# Designing a minibinder against elongation factor P

The target is elongation factor P from Rhodopirellula baltica.

Target sequence: MIVEPTVATYNTSDFRKGLKVQIDGEPYLITEMNFVKPGKGNAMYKCKMKNLIRGTTLDRTYKGGDSLEAADVETTTVQFLYRQGQDYVFMDGTTFEQYEVPNEVAGDIWKYLKDGTECSMTLYNGAAIIVEPPQHVQLEVTECGPGTKGDTATNVTKPAMVETGAEFNVPGFIKEGNIIKINTLNNEYVERVNN

Starting binder sequence: DEFTKEEVEEMIKATEIMIELAKELMKEVKGKNKKLYRILKTIKRSLEMALLLYRILKKKGKLTKKQRKLFQKGTKHYIKKIRKLVKKALKQ

The two are predicted to dock like this:
Amino acid sequence: MIVEPTVATYNTSDFRKGLKVQIDGEPYLITEMNFVKPGKGNAMYKCKMKNLIRGTTLDRTYKGGDSLEAADVETTTVQFLYRQGQDYVFMDGTTFEQYEVPNEVAGDIWKYLKDGTECSMTLYNGAAIIVEPPQHVQLEVTECGPGTKGDTATNVTKPAMVETGAEFNVPGFIKEGNIIKINTLNNEYVERVNN
Amino acid sequence: DEFTKEEVEEMIKATEIMIELAKELMKEVKGKNKKLYRILKTIKRSLEMALLLYRILKKKGKLTKKQRKLFQKGTKHYIKKIRKLVKKALKQ
Repeated sequence: MIVEPTVATYNTSDFRKGLKVQIDGEPYLITEMNFVKPGKGNAMYKCKMKNLIRGTTLDRTYKGGDSLEAADVETTTVQFLYRQGQDYVFMDGTTFEQYEVPNEVAGDIWKYLKDGTECSMTLYNGAAIIVEPPQHVQLEVTECGPGTKGDTATNVTKPAMVETGAEFNVPGFIKEGNIIKINTLNNEYVERVNN
Repeated sequence: DEFTKEEVEEMIKATEIMIELAKELMKEVKGKNKKLYRILKTIKRSLEMALLLYRILKKKGKLTKKQRKLFQKGTKHYIKKIRKLVKKALKQ
């Protein structure tokens, strides 16, 4: 009996935006997938994929029956510890291993980081390649910018600064001291949190 | 409830001083004693975890149950790791 390595695979029916696969030993994220079925040809799965290490884009077309290997990727929960120059230092909440995450990988996460914020970290072959805030965060408004002078009760949005130093557009009824919920995936105000 | 805000601020200051001492000692032994450097680095990392704990206490006055468990486990982890590293260094 031949023992094969256990590698999860995705068939073309599994392909979708957000899927993480590996090609030639490197991890990719499918960023777009378009399905095309010609009248007399095989179904085609047109994928745009981003290399998670190199940042390059790969366009590939797959036929029904093709497969891709899942990326050997671990996700873990980490605690933000501190900034070190341009880098962010996180600690794994289970292993207590500490990871330095360069600003290029961290991106705009600072907008959502406060003491006690838990983040999801993606490791590929043990190296941090992605760090993500929770999908929603609750942040206290520290400053409200003025709205457009003369606006009616229909409420235009106004800028508000929060405890992290980030700025978000919020409805006109928001004031200093309010706690607001932010969707970190699209960087938008969701609602005022009742307190 | 266990600590006043002033007590927490003093803990923060003391921890920051100990981190700076650890950094200075690491600089002195870097390239001279790899095992001692690793011990000092592990101590520094445990102090950085403690600093996060005190920052949370300063802002919120208390820890959640989940946070208490996290820091208890982290403390045990670093103590065990430091003991292991010291034992390894003493075998030479």

All structures and binding effects described here are computed predictions, not measurements.

## The surface around target F96

The first candidate is K66R+Y78E, both in binder helix 3. Binder K66 forms a salt bridge with target E118, and binder Y78 hydrogen-bonds to target Q98 and the backbone of target F96. Against the starting design, the pair is predicted to give a far poorer binder. No reliable binding pose emerges. Losing the tyrosine's reach and hydrogen bonds is a plausible cause, though K66R may contribute.

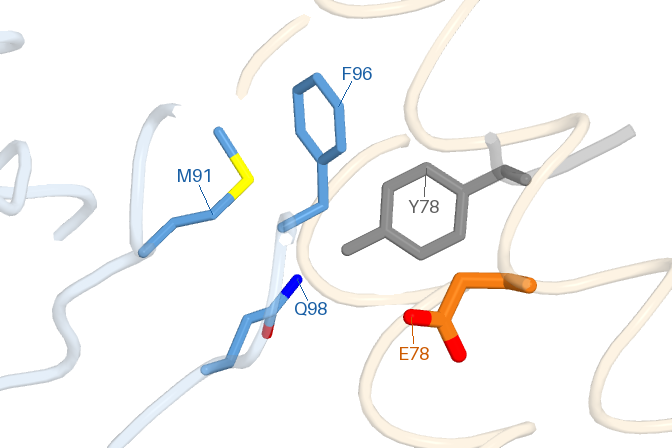
Y78E beside target M91, F96 and Q98, with the old side chain gray, the new one orange and target residues blue. In every panel, a dashed line is a polar contact in that particular model; the discussion ignores those that don't recur across predictions.

L70M changes a helix 3 leucine that rests against target Q79, G93 and F96. Grafting it onto the starting design leaves the predicted grip about the same, so it is not kept. Methionine retains those neighbors and adds target M91, which suggests that a little more hydrophobic contact here counts for little.

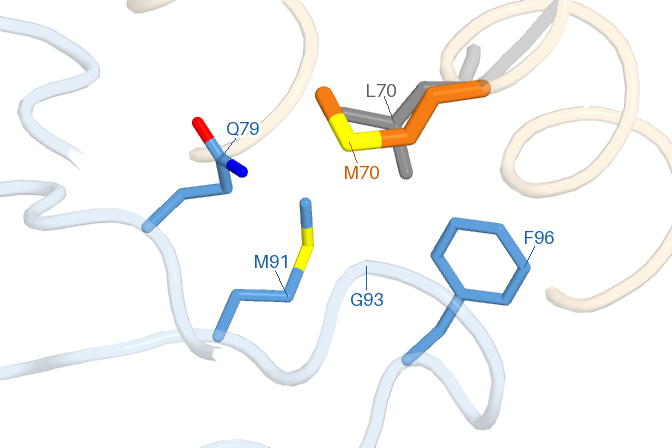
L70M with target Q79, M91, G93 and F96.

I56Y replaces a helix 2 residue that only grazes target D115 and G116. In predicted binding, the candidate is roughly on par with the starting design, which stays in place. The binder adopts a different pose, with the tyrosine against target M91 and F96, apparently trading one arrangement for a comparable one.

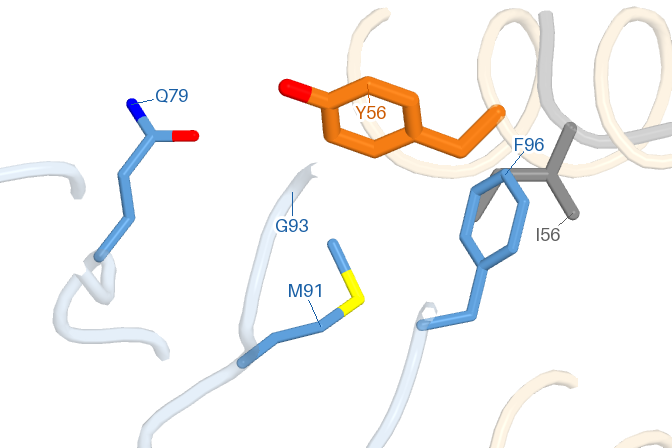
I56Y with target Q79, M91, G93 and F96, the old binder laid onto the new pose.

## The target strand from Q79 to Y82

R45N+E48H+F71Y spans two helices. In helix 2, binder R45 lies against target Q98 and shares a backbone hydrogen bond with it, while binder E48 touches and hydrogen-bonds to target Y82. Binder F71, in helix 3, has no lasting target contact. The expected effect on affinity is beneficial, and this becomes the best design so far.

Binder N45 preserves the arginine's contacts, and binder Y71 remains unengaged. Binder H48 hydrogen-bonds to target Y82 and Q98 and sits against target Y82 and V89, while binder L70 loses touch with target Q79. A polar ring at position 48 may suit this partly aromatic patch, but no mutation is tested alone.

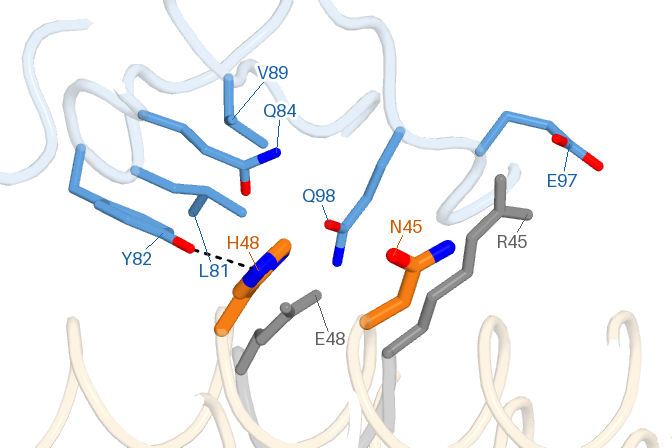
E48H and R45N near target Y82, V89 and Q98.

R55Y alters a helix 2 arginine that now lies against target D115. This candidate underperforms the best design so far in modelled binding and is dropped. The tyrosine meets target Y82 and the pose shifts. New salt bridges form to target E97 and E100, but binder K59 loses its bridge to target E163 and binder L52 leaves target D115. A positive side chain may help hold this part of the helix by those acidic loops.

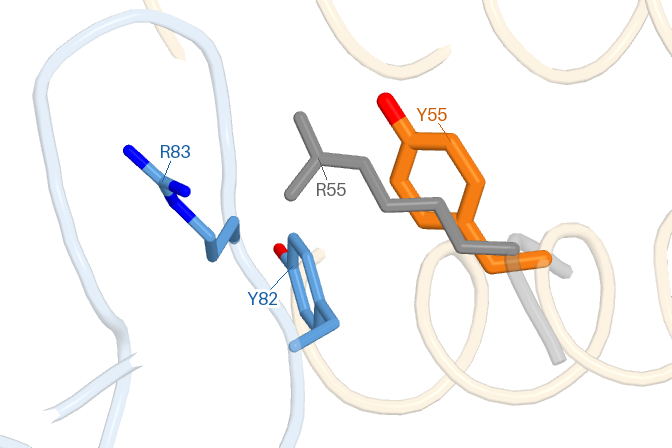
R55Y with target Y82 and R83, the old binder laid onto the new pose.

L70Q replaces the helix 3 leucine, which at this stage touches target G93 and F96. Relative to the best design so far, it is predicted to bind better, and it is carried forward. Glutamine stays against target F96 and hydrogen-bonds to target Q79. Elsewhere, binder K41 pairs with target E100 and binder K44 bonds to target Y82, though binder H48 loses its bond to target Q98. Since methionine brought no gain in the starting design, the polar amide probably matters more than added length.

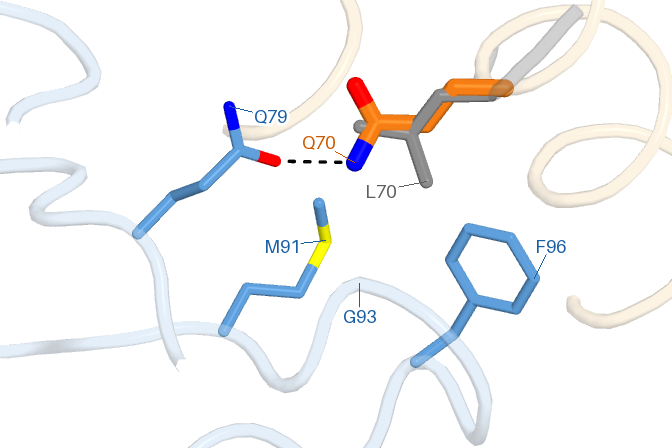
L70Q with target Q79, M91, G93 and F96.

## Helix 3 at target F96 and Q98

In R55F+H77R+Y78F, the original binder R55 brushes target D115, binder H77 and Y78 lean on target F96, and Y78 also makes its hydrogen bonds to target F96 and Q98. Against the best design so far, the result is predicted to be a far poorer binder and is discarded. It has no dependable pose. Phenylalanine lacks the hydroxyl for those bonds, a possible cause that cannot be separated from the other mutations.

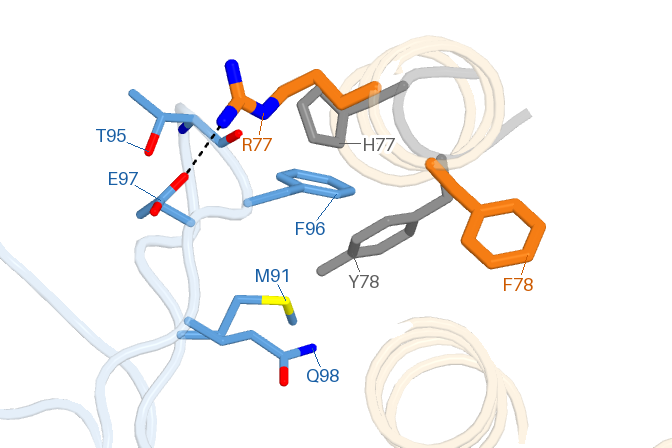
H77R and Y78F near target T95, F96 and Q98.

K66R+K73E+Y78H changes the binder lysine paired with target E118, another lying on target F96, and the same tyrosine. Adding it to the best design so far loosens the predicted grip, so it is not kept. Binder E73 still meets target F96, but binder H78 hardly reaches that ring and binder Q70 loses it. Binder R66 makes no salt bridge despite keeping the charge. The losses at positions 66 and 78 may both matter.

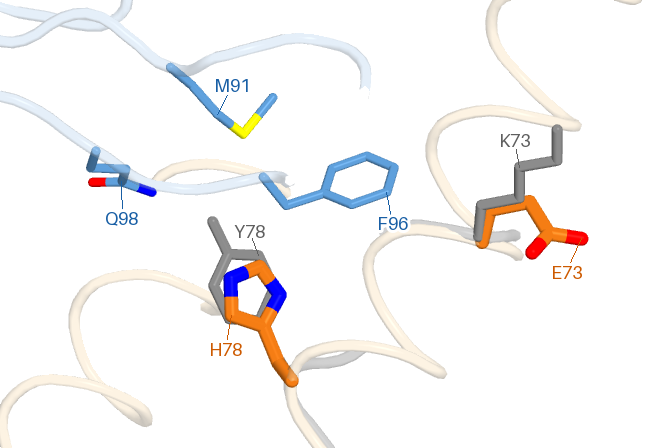
Y78H and K73E with target M91, F96 and Q98.

## The binder's lysines and the Y82 patch of the target

H48I+K59H alters helix 2, where binder H48 rests on target Y82 and binder K59 pairs with target E163. In computed binding it is inferior to the best design so far and is set aside. Isoleucine touches target L81, Y82 and Q98, but binder H59 makes no stable contact. Binder K44 also gives up hydrogen bonds to target Y82 and Q84 and takes over target E100 from binder K41. The extra packing seemingly fails to repay the lost polar contacts.

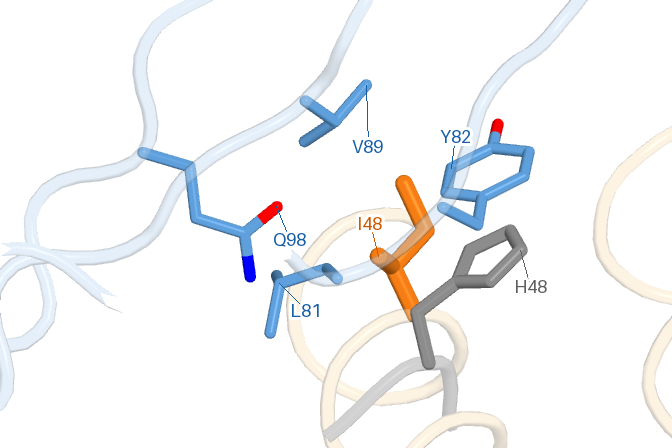
H48I with target L81, Y82, V89 and Q98.

K65E reverses the charge of a helix 3 residue with no persistent target contact. It is predicted to underperform the best design so far and is dropped. The glutamate is likewise unengaged, so direct contacts do not explain the result, although binder K41 and K44 rearrange as in the previous candidate. Added negative charge may be unfavorable near an acidic target.

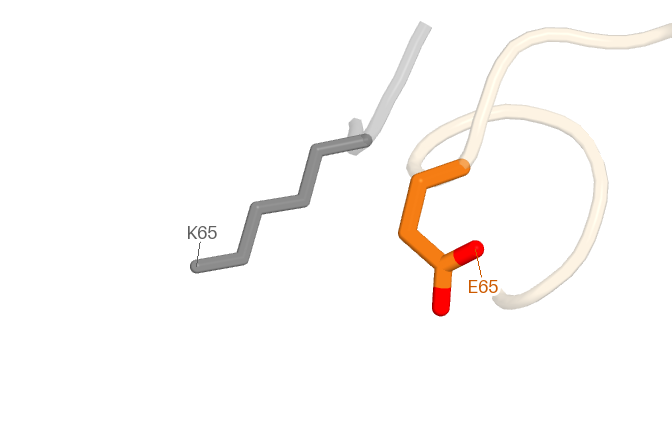
K65E, with no target residue close enough to be drawn.

## Packing against target L81 and F96

G74E puts a side chain on a helix 3 glycine that just skims target F96. Relative to the best design so far, it is expected to bind far worse and is not retained. The binder cannot be placed with confidence, perhaps because close approach to that ring leaves no room for glutamate.

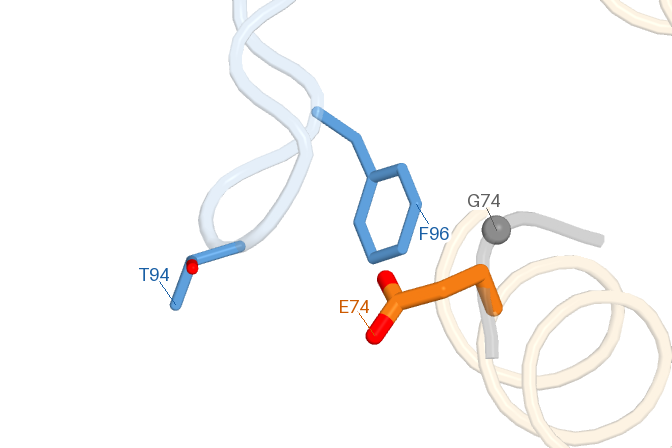
G74E near target T94 and F96, the variant laid onto the earlier design's pose.

L52Y+Y78L replaces a helix 2 leucine nestled against target L81, D115 and G116, along with the tyrosine bonded to target F96 and Q98. The prediction is a far poorer binder than the best design so far, and the pair is discarded. No trustworthy pose is found. Crowding at position 52, lost hydrogen bonds at 78, or both could be responsible.

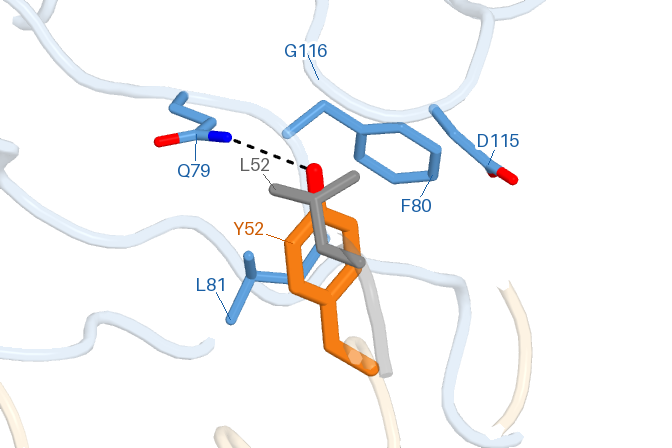
L52Y near target L81, D115 and G116.

K41N+Q70L+Y78W changes the helix 2 lysine paired with target E100, the glutamine bonded to target Q79, and the tyrosine bonded to target F96 and Q98. Grafting it onto the best design so far greatly loosens the modelled grip, so it is dropped. Binder N41 disengages, binder L70 lies against target M91, G93 and F96, and binder W78 touches target F96. None keeps its polar bonds, which suggests that packing alone is a poor substitute.

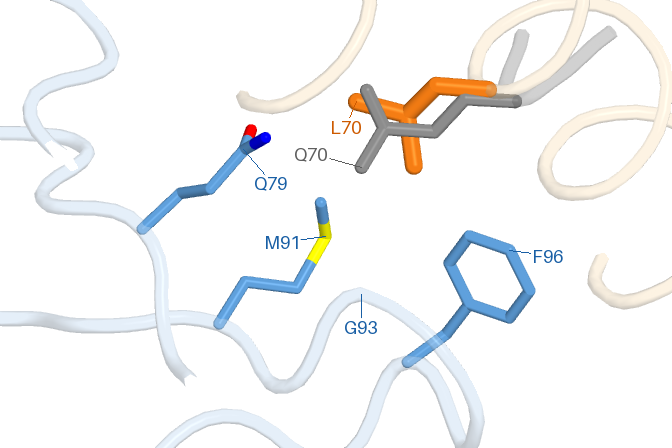
Q70L with target Q79, M91, G93 and F96.

## Helix 2 near the target's D115 loop

L53M+K60Y changes two helix 2 residues, neither in regular contact with the target. In predicted binding it is superior to the best design so far, and both mutations are carried forward. Binder M53 stays off the target, and binder Y60 only brushes target K114, D115 and E163.

The gain may be indirect. Binder I56 settles against target D115, binder Q70 bonds to the backbone of target G93, and binder Y71 bonds to target Q79, although binder K41 loses its salt bridge. Neither mutation can be credited alone.

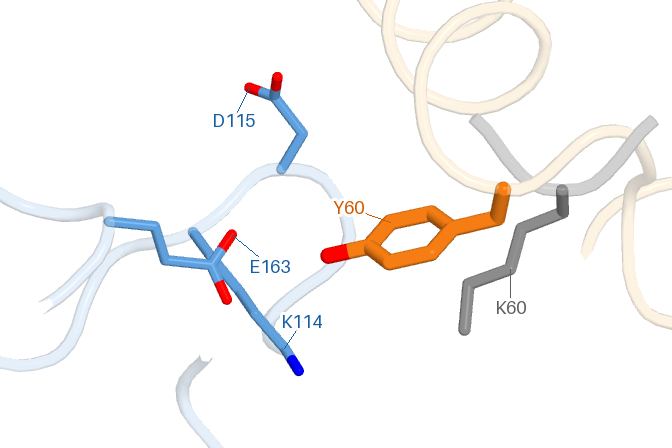
K60Y with target K114, D115 and E163.

I56H+G74Y replaces the binder isoleucine against target D115 and the glycine beside target F96. The expected effect on affinity is strongly detrimental, and the pair is not kept. Binder Y74 reaches target M91 and F96, but the pose shifts: binder H56 only grazes target D115, and binder L52 and R55 lose it. As with G74E, bulk at position 74 may prevent close seating, though I56H could share the blame.

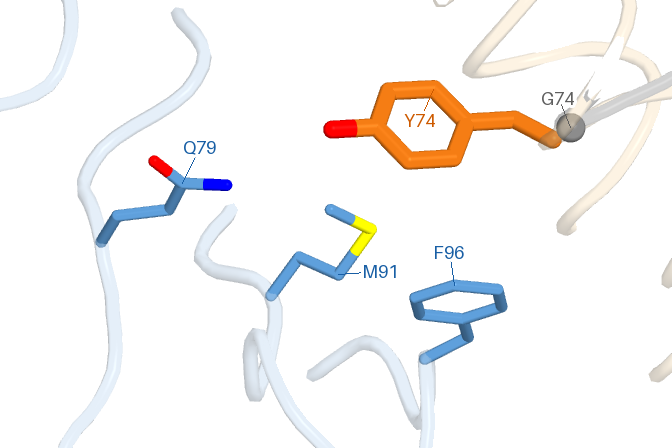
G74Y with target Q79, M91 and F96, the old binder laid onto the new pose.

## The whole interface

The best design overall carries R45N+E48H+L53M+K60Y+L70Q+F71Y and is predicted to bind far better than the start.

Final binder sequence: DEFTKEEVEEMIKATEIMIELAKELMKEVKGKNKKLYRILKTIKNSLHMALLMYRILKKYGKLTKKQRKQYQKGTKHYIKKIRKLVKKALKQ

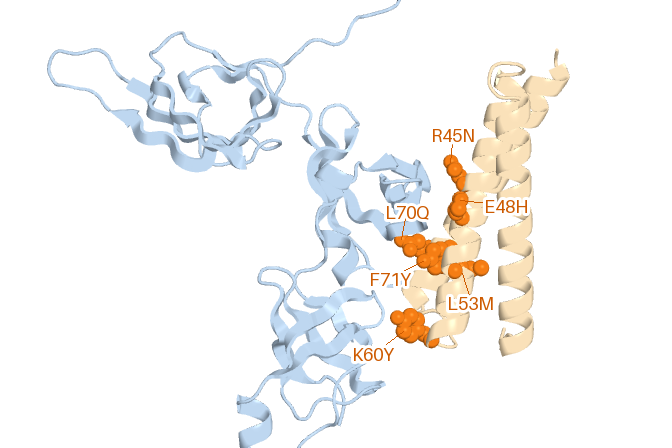
The final complex, with the target pale blue, the binder pale orange and side chains that differ from the start as orange spheres.

The predictions favor a binder whose helix 3 surrounds target F96 with Q70, K73, H77 and Y78 while making hydrogen bonds nearby. Position 70 does best with glutamine, which joins binder Y71 in bonding to target Q79. Position 78 appears to need tyrosine to reach target Q98 and the F96 backbone: every replacement fares worse, though always alongside other mutations. Position 74 is best left as glycine.

On helix 2, the favored design places polar K44 and H48 at target Y82, N45 at target Q98, hydrophobic M49 and L52 at target M91 and L81 respectively, and R55 and I56 at target D115. Lysines suit the acidic surroundings, with binder K59 pairing with target E140 and E163, and binder K66 with target E118.

The predictions argue against bulk at binder position 74, an aromatic ring at 55, negative charge at 65, and trading hydrogen bonds or salt bridges for hydrophobic contact alone.